Side-chain swaps in a minibinder against a phage protein

The target is a phage protein, with this sequence: MKKNYRTAYNQLKKLGVTVYEDDDGFRISGEDNYPEVWADYYCEFGGTVLDDFGVNHKINDILEKQGLFAEWENTGVLGVAEL

The starting binder is: NYLRRMIEYAENTIERKIKDAEEIKEEIKKSSGKEREELIILLIKTIGSIINLQIKLIELLEELENQ

The two are predicted to dock like this:
Amino acid sequence: MKKNYRTAYNQLKKLGVTVYEDDDGFRISGEDNYPEVWADYYCEFGGTVLDDFGVNHKINDILEKQGLFAEWENTGVLGVAEL
Amino acid sequence: NYLRRMIEYAENTIERKIKDAEEIKEEIKKSSGKEREELIILLIKTIGSIINLQIKLIELLEELENQ
């Protein structure tokens, strides 16, 4: 895992976001909505904490500082890719 | 570039959510009572998400045009 991915992974994990390592980086749980809404594909929980794609702004901020962004792979998984 | 990636991502996400909405519609036909009510709310939220993403896509295309 590259340095920028490792940094983002550790910061997300420290924040309480459910993350999974894989060969090239990591994935973020797309079903992580209790006690805090982190990712909500169907936008069921609402509010202003999520972006238009259903991803918490805190996650986006951490990823962006490392040159990364989140993308939905399926309804339950966010992948992480480089900008 | 970043804008082109975000445009493609928005387009793909919209397409996927449209398919999800069709699937929810089929589940509503099979449902009743409280389950049906919850599915109808989910469909409305999914459609709302599609609309918001279409607006976002327009914004991204305008930004690309201006670069």

All structures and outcomes here are computed predictions, and none comes from a binding measurement.

The first mutant combines Lys17Tyr and Ile24Tyr on the binder's first helix. Lys17 lies against target Tyr41 and hydrogen bonds to its backbone, while Ile24 only grazes target Tyr42. The pair scores below the starting design and is dropped. No reliable bound arrangement emerges, so contacts cannot explain the result, though losing the lysine's hydrogen bond may contribute.

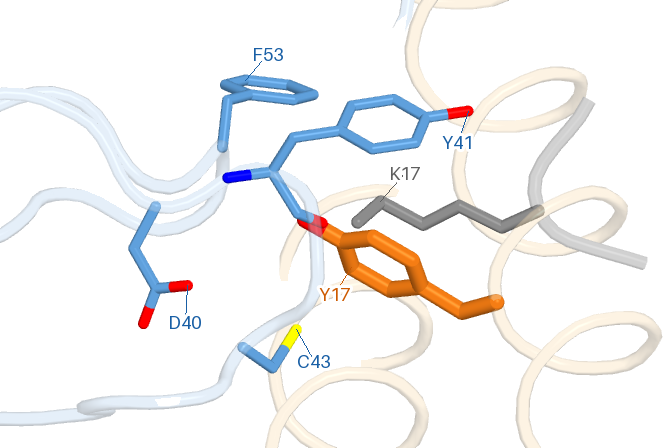
Lys17Tyr is shown with the old side chain in gray, the new one in orange, and target Asp40, Tyr41, Cys43 and Phe53 in blue. The close-ups each come from a single predicted structure, whose polar contacts are dashed; a bond that most other predictions lack is treated as absent in the text.

Lys17Ala and Asp20Ile replace two binder residues that each touch and hydrogen bond to target Tyr41. Together they are predicted to impair binding, so the starting design stays. The binder's placement is uncertain again. Neither new side chain can form a hydrogen bond, which plausibly costs the binder its hold on Tyr41.

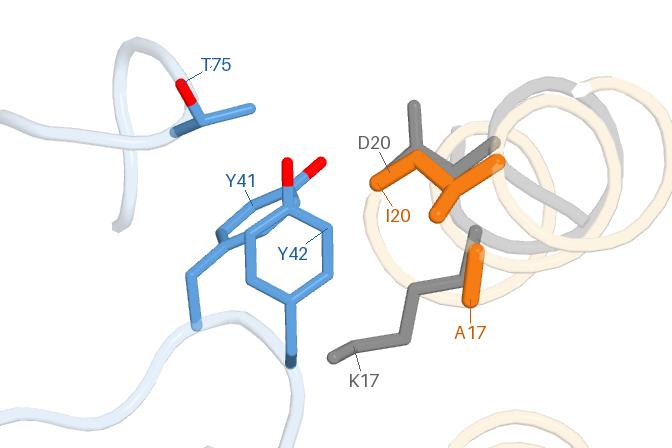
Asp20Ile and Lys17Ala appear with target Tyr41, Tyr42 and Thr75.

Lys17Arg changes the same Tyr41 contact and comes with Leu42Phe on the second helix, where the leucine rests against target Tyr42 and Glu44. This mutant scores about level with the start and is not kept. Arg17 hydrogen bonds to the backbones of target Tyr41 and Phe53, and Phe42 keeps the leucine's partners. Elsewhere, binder Arg5 and Asp20 lose their hydrogen bonds, so gains and losses may cancel.

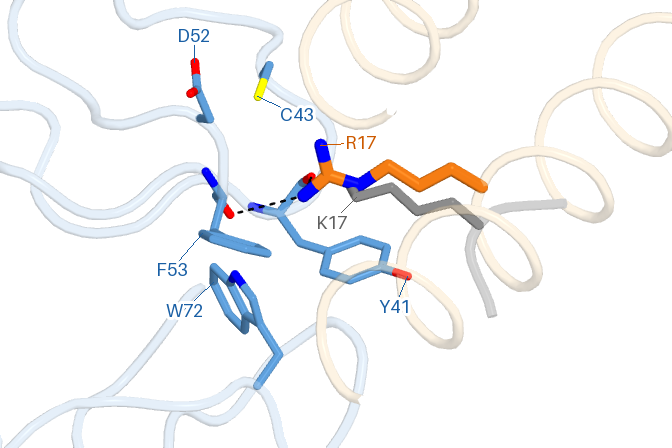
Lys17Arg is drawn among target Tyr41, Cys43, Asp52, Phe53 and Trp72.

Asn52Tyr alters a second-helix residue with no lasting target contact. The swap is expected to hurt binding and is discarded. There is no dependable model of this complex, which leaves the reason open.

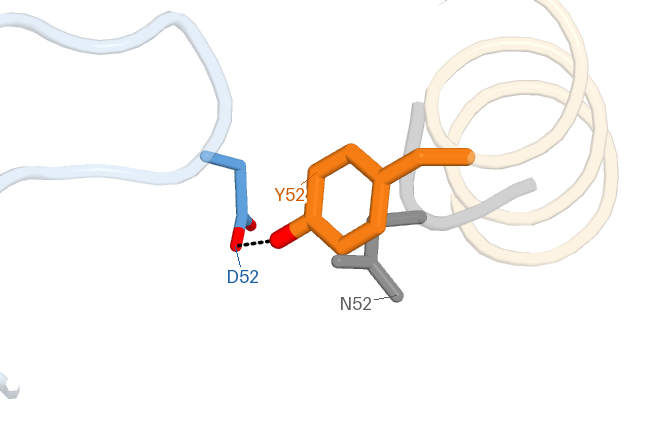
Binder swap Asn52Tyr is shown with target Asp52.

Asp20Thr acts alone on the first helix, where the aspartate touches and hydrogen bonds to target Tyr41. It scores above the start and becomes the best design so far. Thr20 keeps both interactions and also reaches target Tyr42. Threonine probably suits these two tyrosines because it offers a hydroxyl for hydrogen bonding and a methyl for packing, without bringing a charge against their rings.

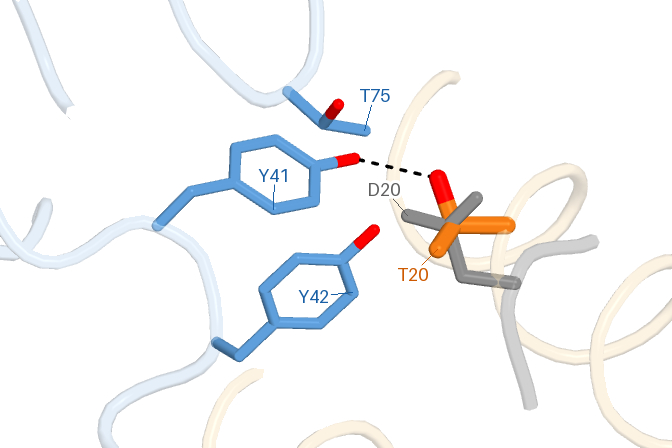
Asp20Thr sits beside target Tyr41, Tyr42 and Thr75.

Lys45Ser and Lys56Leu remove two lysines from the second helix. Lys45 contacts target Glu44 and hydrogen bonds to its backbone, whereas Lys56 just brushes target Asp52. Binding is predicted to improve, and both swaps carry forward. Ser45 still touches Glu44, without the hydrogen bond, and Leu56 settles against target Phe53. Extra nonpolar cover for that ring is a reasonable explanation, although neither swap is tested alone.

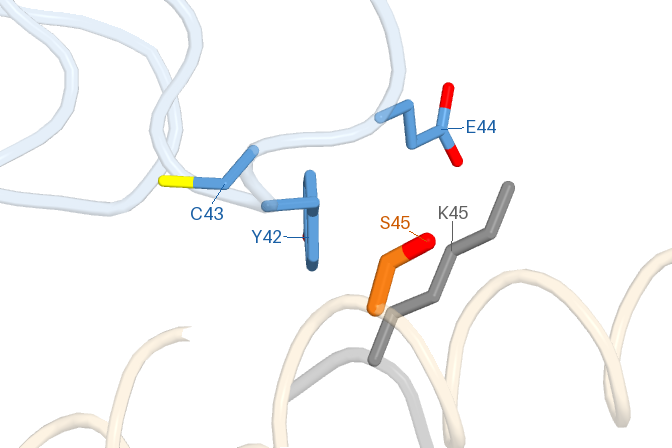
Lys45Ser appears next to target Tyr42, Cys43 and Glu44.

Arg16Ser and Lys17Glu change binder neighbors that both lean on target Tyr41. Arg16 also hydrogen bonds to the backbone of target Glu73, and Lys17 to that of Tyr41. The mutant scores far below the best design so far and is dropped. It cannot be placed with confidence, but trading two positive charges for a short side chain and an acid probably suits this acidic target poorly.

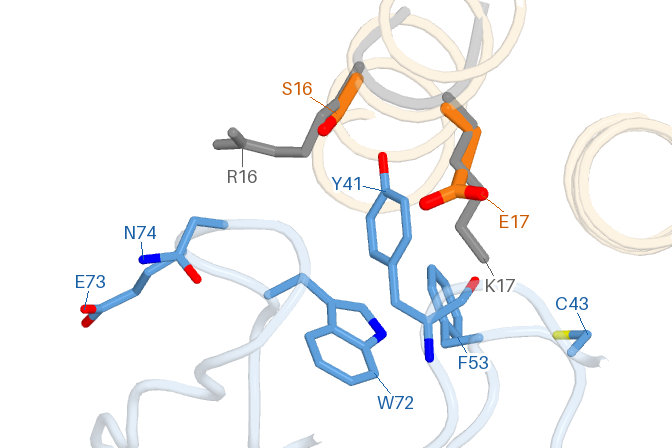
Lys17Glu and Arg16Ser are laid onto the earlier design's pose, near target Tyr41, Phe53, Trp72 and Glu73.

Thr46Ile and Leu56Asp both fall on the second helix, where Thr46 hardly reaches target Tyr42 and Leu56 covers target Phe53. Predicted binding is about unchanged, so neither is adopted. Ile46 fits against target Tyr41 and Tyr42, while Asp56 gives up Phe53 and sits against the like-charged target Asp52. A packing gain may be offsetting charge repulsion.

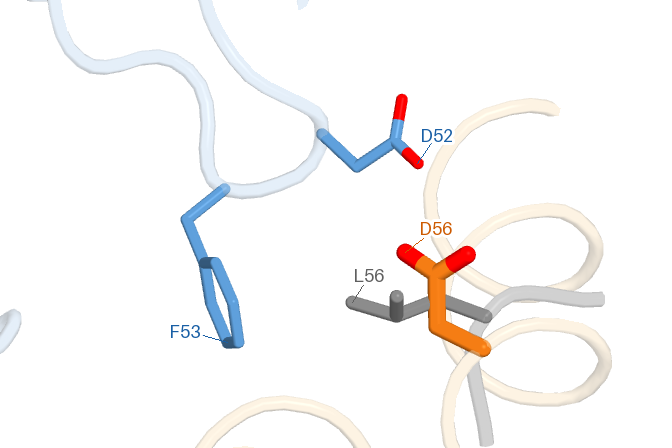
Leu56Asp is drawn with target Asp52 and Phe53.

Ile47Glu puts a charge at a second-helix position that makes no consistent contact with the target. It scores about the same as the best design so far and is left out. The glutamate finds no steady partner either, which probably explains the indifference.

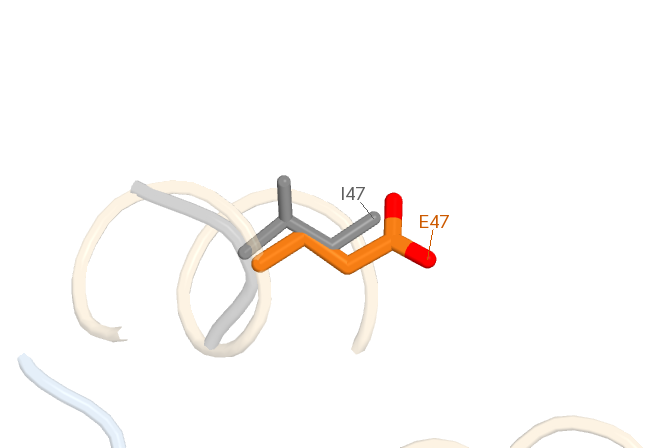
Ile47Glu is shown with no target residue close enough to draw.

Tyr9Leu and Arg16Met come together on the first helix. Tyr9 touches target Phe53 and Glu71 and hydrogen bonds to the backbone of target Trp72, while Arg16 engages target Tyr41 and Glu73. The pair is expected to help binding and joins the best design so far. Leu9 loses the hydrogen bond but adds target Phe69. Met16 nestles among target Tyr41, Trp72 and Glu73, and its backbone hydrogen bonds to Tyr41. Broader contact with aromatic residues seems to outweigh the lost side-chain hydrogen bonds, though the credit cannot be divided.

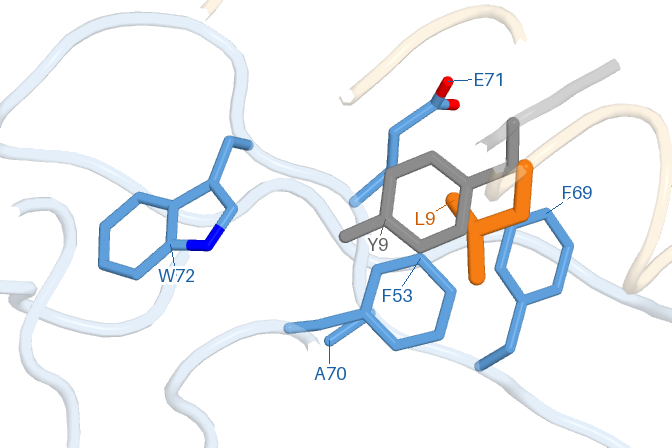
Tyr9Leu faces target Phe53, Phe69, Ala70, Glu71 and Trp72.

Leu9Lys and Met16Leu revisit those positions, replacing the leucine on target Phe53, Phe69 and Glu71 and the methionine on target Tyr41, Trp72 and Glu73. This mutant scores above the best design so far and takes its place. Lys9 keeps both phenylalanines and hydrogen bonds to the backbone of target Ala70. Leu16 retains the Tyr41 and Trp72 interactions and exchanges Glu73 for target Asn74. Lysine may serve twice here, packing with its hydrocarbon stem and bonding with its tip, but either swap could drive the gain.

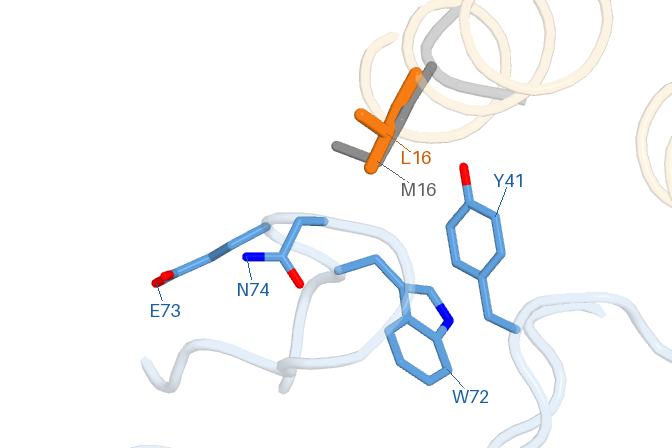
Met16Leu is seen against target Tyr41, Trp72, Glu73 and Asn74.

Leu42Asp and Leu53Val change two second-helix leucines, the first resting on target Tyr42 and Glu44, the second on target Asp52 and Phe53. They are predicted to impair binding, and both leucines stay. Asp42 loses its packing and brings a negative charge near Glu44, while the shorter Val53 reaches only Phe53. Binder Leu16 also loses its backbone hydrogen bond. Repulsion and thinner packing are both likely contributors.

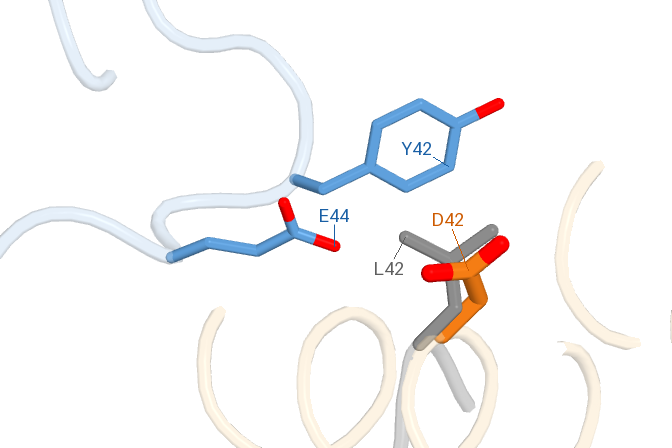
Binder swap Leu42Asp appears beside target Tyr42 and Glu44.

Glu8Phe is paired with Thr20Leu on the first helix. Glu8 only skims target Glu71, while Thr20 touches target Tyr41 and Tyr42 and hydrogen bonds to the former. The swaps are expected to hurt binding badly and are rejected. Phe8 remains marginal. Leu20 touches both tyrosines but has no hydroxyl to bond with, and binder Leu16 loses its hold on target Tyr41 and Asn74. As with the earlier isoleucine mutant, this suggests that position 20 needs a small polar group, though both cases include a second swap.

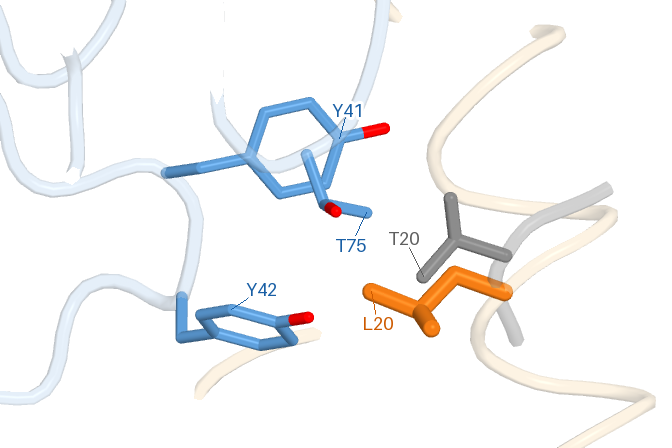
Thr20Leu is drawn near target Tyr41, Tyr42 and Thr75.

Arg5Met, near the start of the first helix, replaces an arginine that hydrogen bonds to the backbone of target Glu82 and touches target Leu83. It is expected to make little difference, and Arg5 stays. Met5 lies against target Phe69 and Leu83, apparently trading a hydrogen bond for nonpolar contact of similar worth.

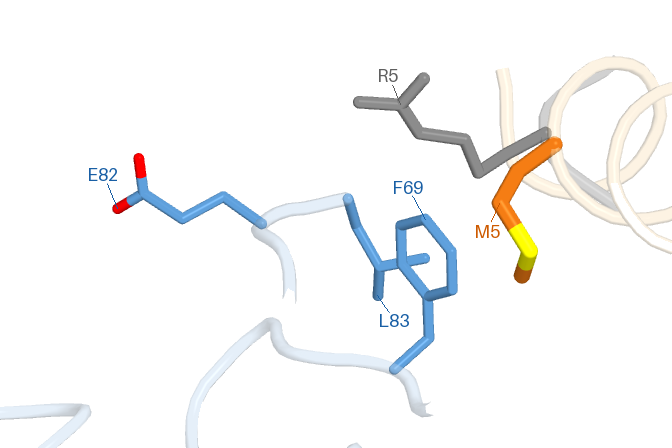
Arg5Met is shown with target Phe69, Glu82 and Leu83.

Leu42Phe returns, now with Leu56Asn. Binder Leu42 contacts target Tyr42 and Glu44, and binder Leu56 contacts target Phe53. The combination scores below the best design so far and is set aside. Phe42 touches only Glu44, and Asn56 leaves Phe53 to hydrogen bond with target Asp52. The new bond may not repay the reduced aromatic contact. Still, Phe42 and a polar residue at 56 each appeared in a mutant that scored level, so the cost may depend on context.

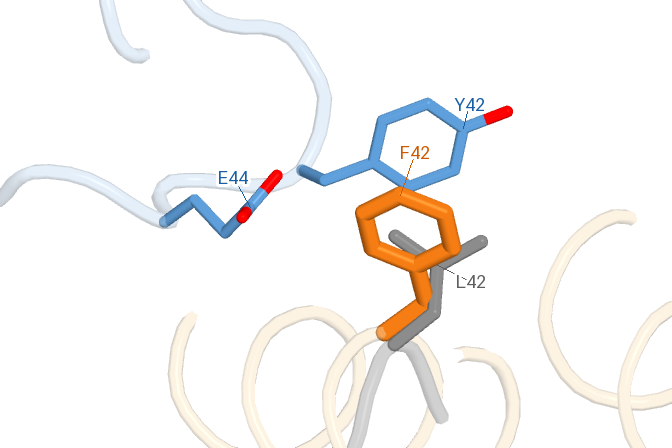
Binder swap Leu42Phe sits near target Tyr42 and Glu44.

Leu16Gln and Ser49Asp change one residue on each helix. Leu16 lies among target Tyr41, Trp72 and Asn74, and Ser49 touches target Cys43. The mutant is predicted to impair binding severely and is not kept. Gln16 retains only its contact with Tyr41, without the backbone hydrogen bond, while Asp49 still meets Cys43. Lost packing at 16 is a plausible cause, as is another acid facing an acidic target.

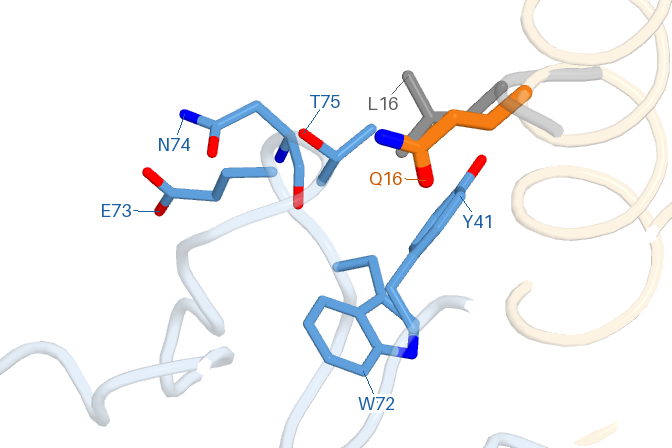
Leu16Gln appears among target Tyr41, Trp72, Glu73, Asn74 and Thr75.

Lys9Ala and Leu16Phe replace the binder lysine that engages target Phe53, Phe69 and Ala70 and the leucine that spans target Tyr41, Trp72 and Asn74. This pair scores far below the best design so far and is dropped. Ala9 reaches only Phe53. Phe16 touches target Glu73 and Asn74, having lost both aromatic partners. Alanine is probably too short for its site, and the rigid ring may not fit where leucine does.

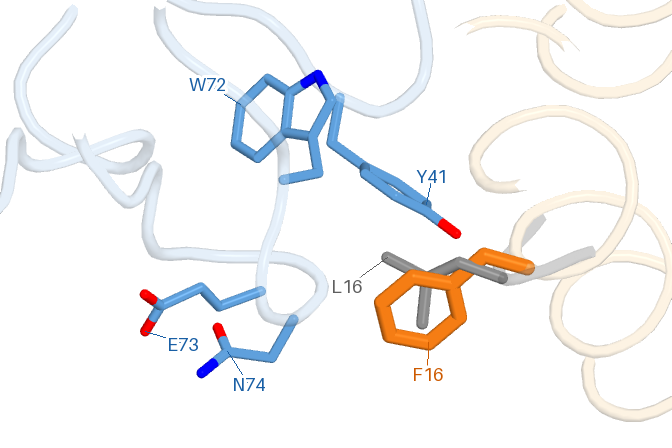
Leu16Phe is drawn beside target Tyr41, Trp72, Glu73 and Asn74.

The best design overall carries Tyr9Lys, Arg16Leu, Asp20Thr, Lys45Ser and Lys56Leu relative to the start. It scores far above the starting design, and its interface is predicted with confidence.

Its sequence is: NYLRRMIEKAENTIELKIKTAEEIKEEIKKSSGKEREELIILLISTIGSIINLQILLIELLEELENQ

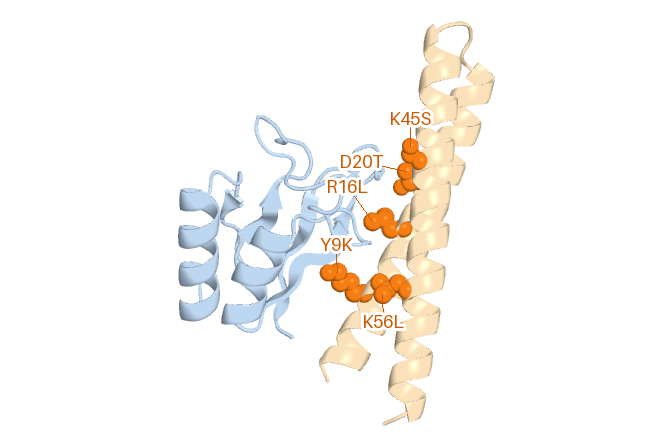
The whole final complex shows the target in pale blue and the binder in pale orange, with side chains that differ from the start as orange spheres.

The predictions favor a binder that covers the target's aromatic residues while keeping a few well-placed hydrogen bonds. Around target Tyr41, Tyr42 and Trp72, that means a nonpolar, nonaromatic side chain such as leucine or methionine at binder position 16, a long hydrogen bond donor such as lysine or arginine at 17, and threonine at 20. Threonine is the only improvement isolated by a single swap, so the other preferences are inferred from pairs. Binder Ile24 and Leu42 add cover for target Tyr42.

Around target Phe53 and Phe69, the predictions favor a side chain at binder position 9 long enough to reach both rings, with lysine adding a hydrogen bond to the target's backbone. Binder Ala10, Thr13, Leu53 and Leu56 surround Phe53. Binder position 5 accepts arginine or methionine, 45 can be serine, and 47 tolerates an acid away from the interface.

The changes to avoid, judging from the mutants that score lower, are removing side-chain hydrogen bonding at binder position 20, losing the long positive side chain at 17, putting serine, glutamine or phenylalanine at 16, shrinking 9 or 53, and placing tyrosine at 52. New acids facing this acidic surface also deserve caution, particularly beside target Glu44.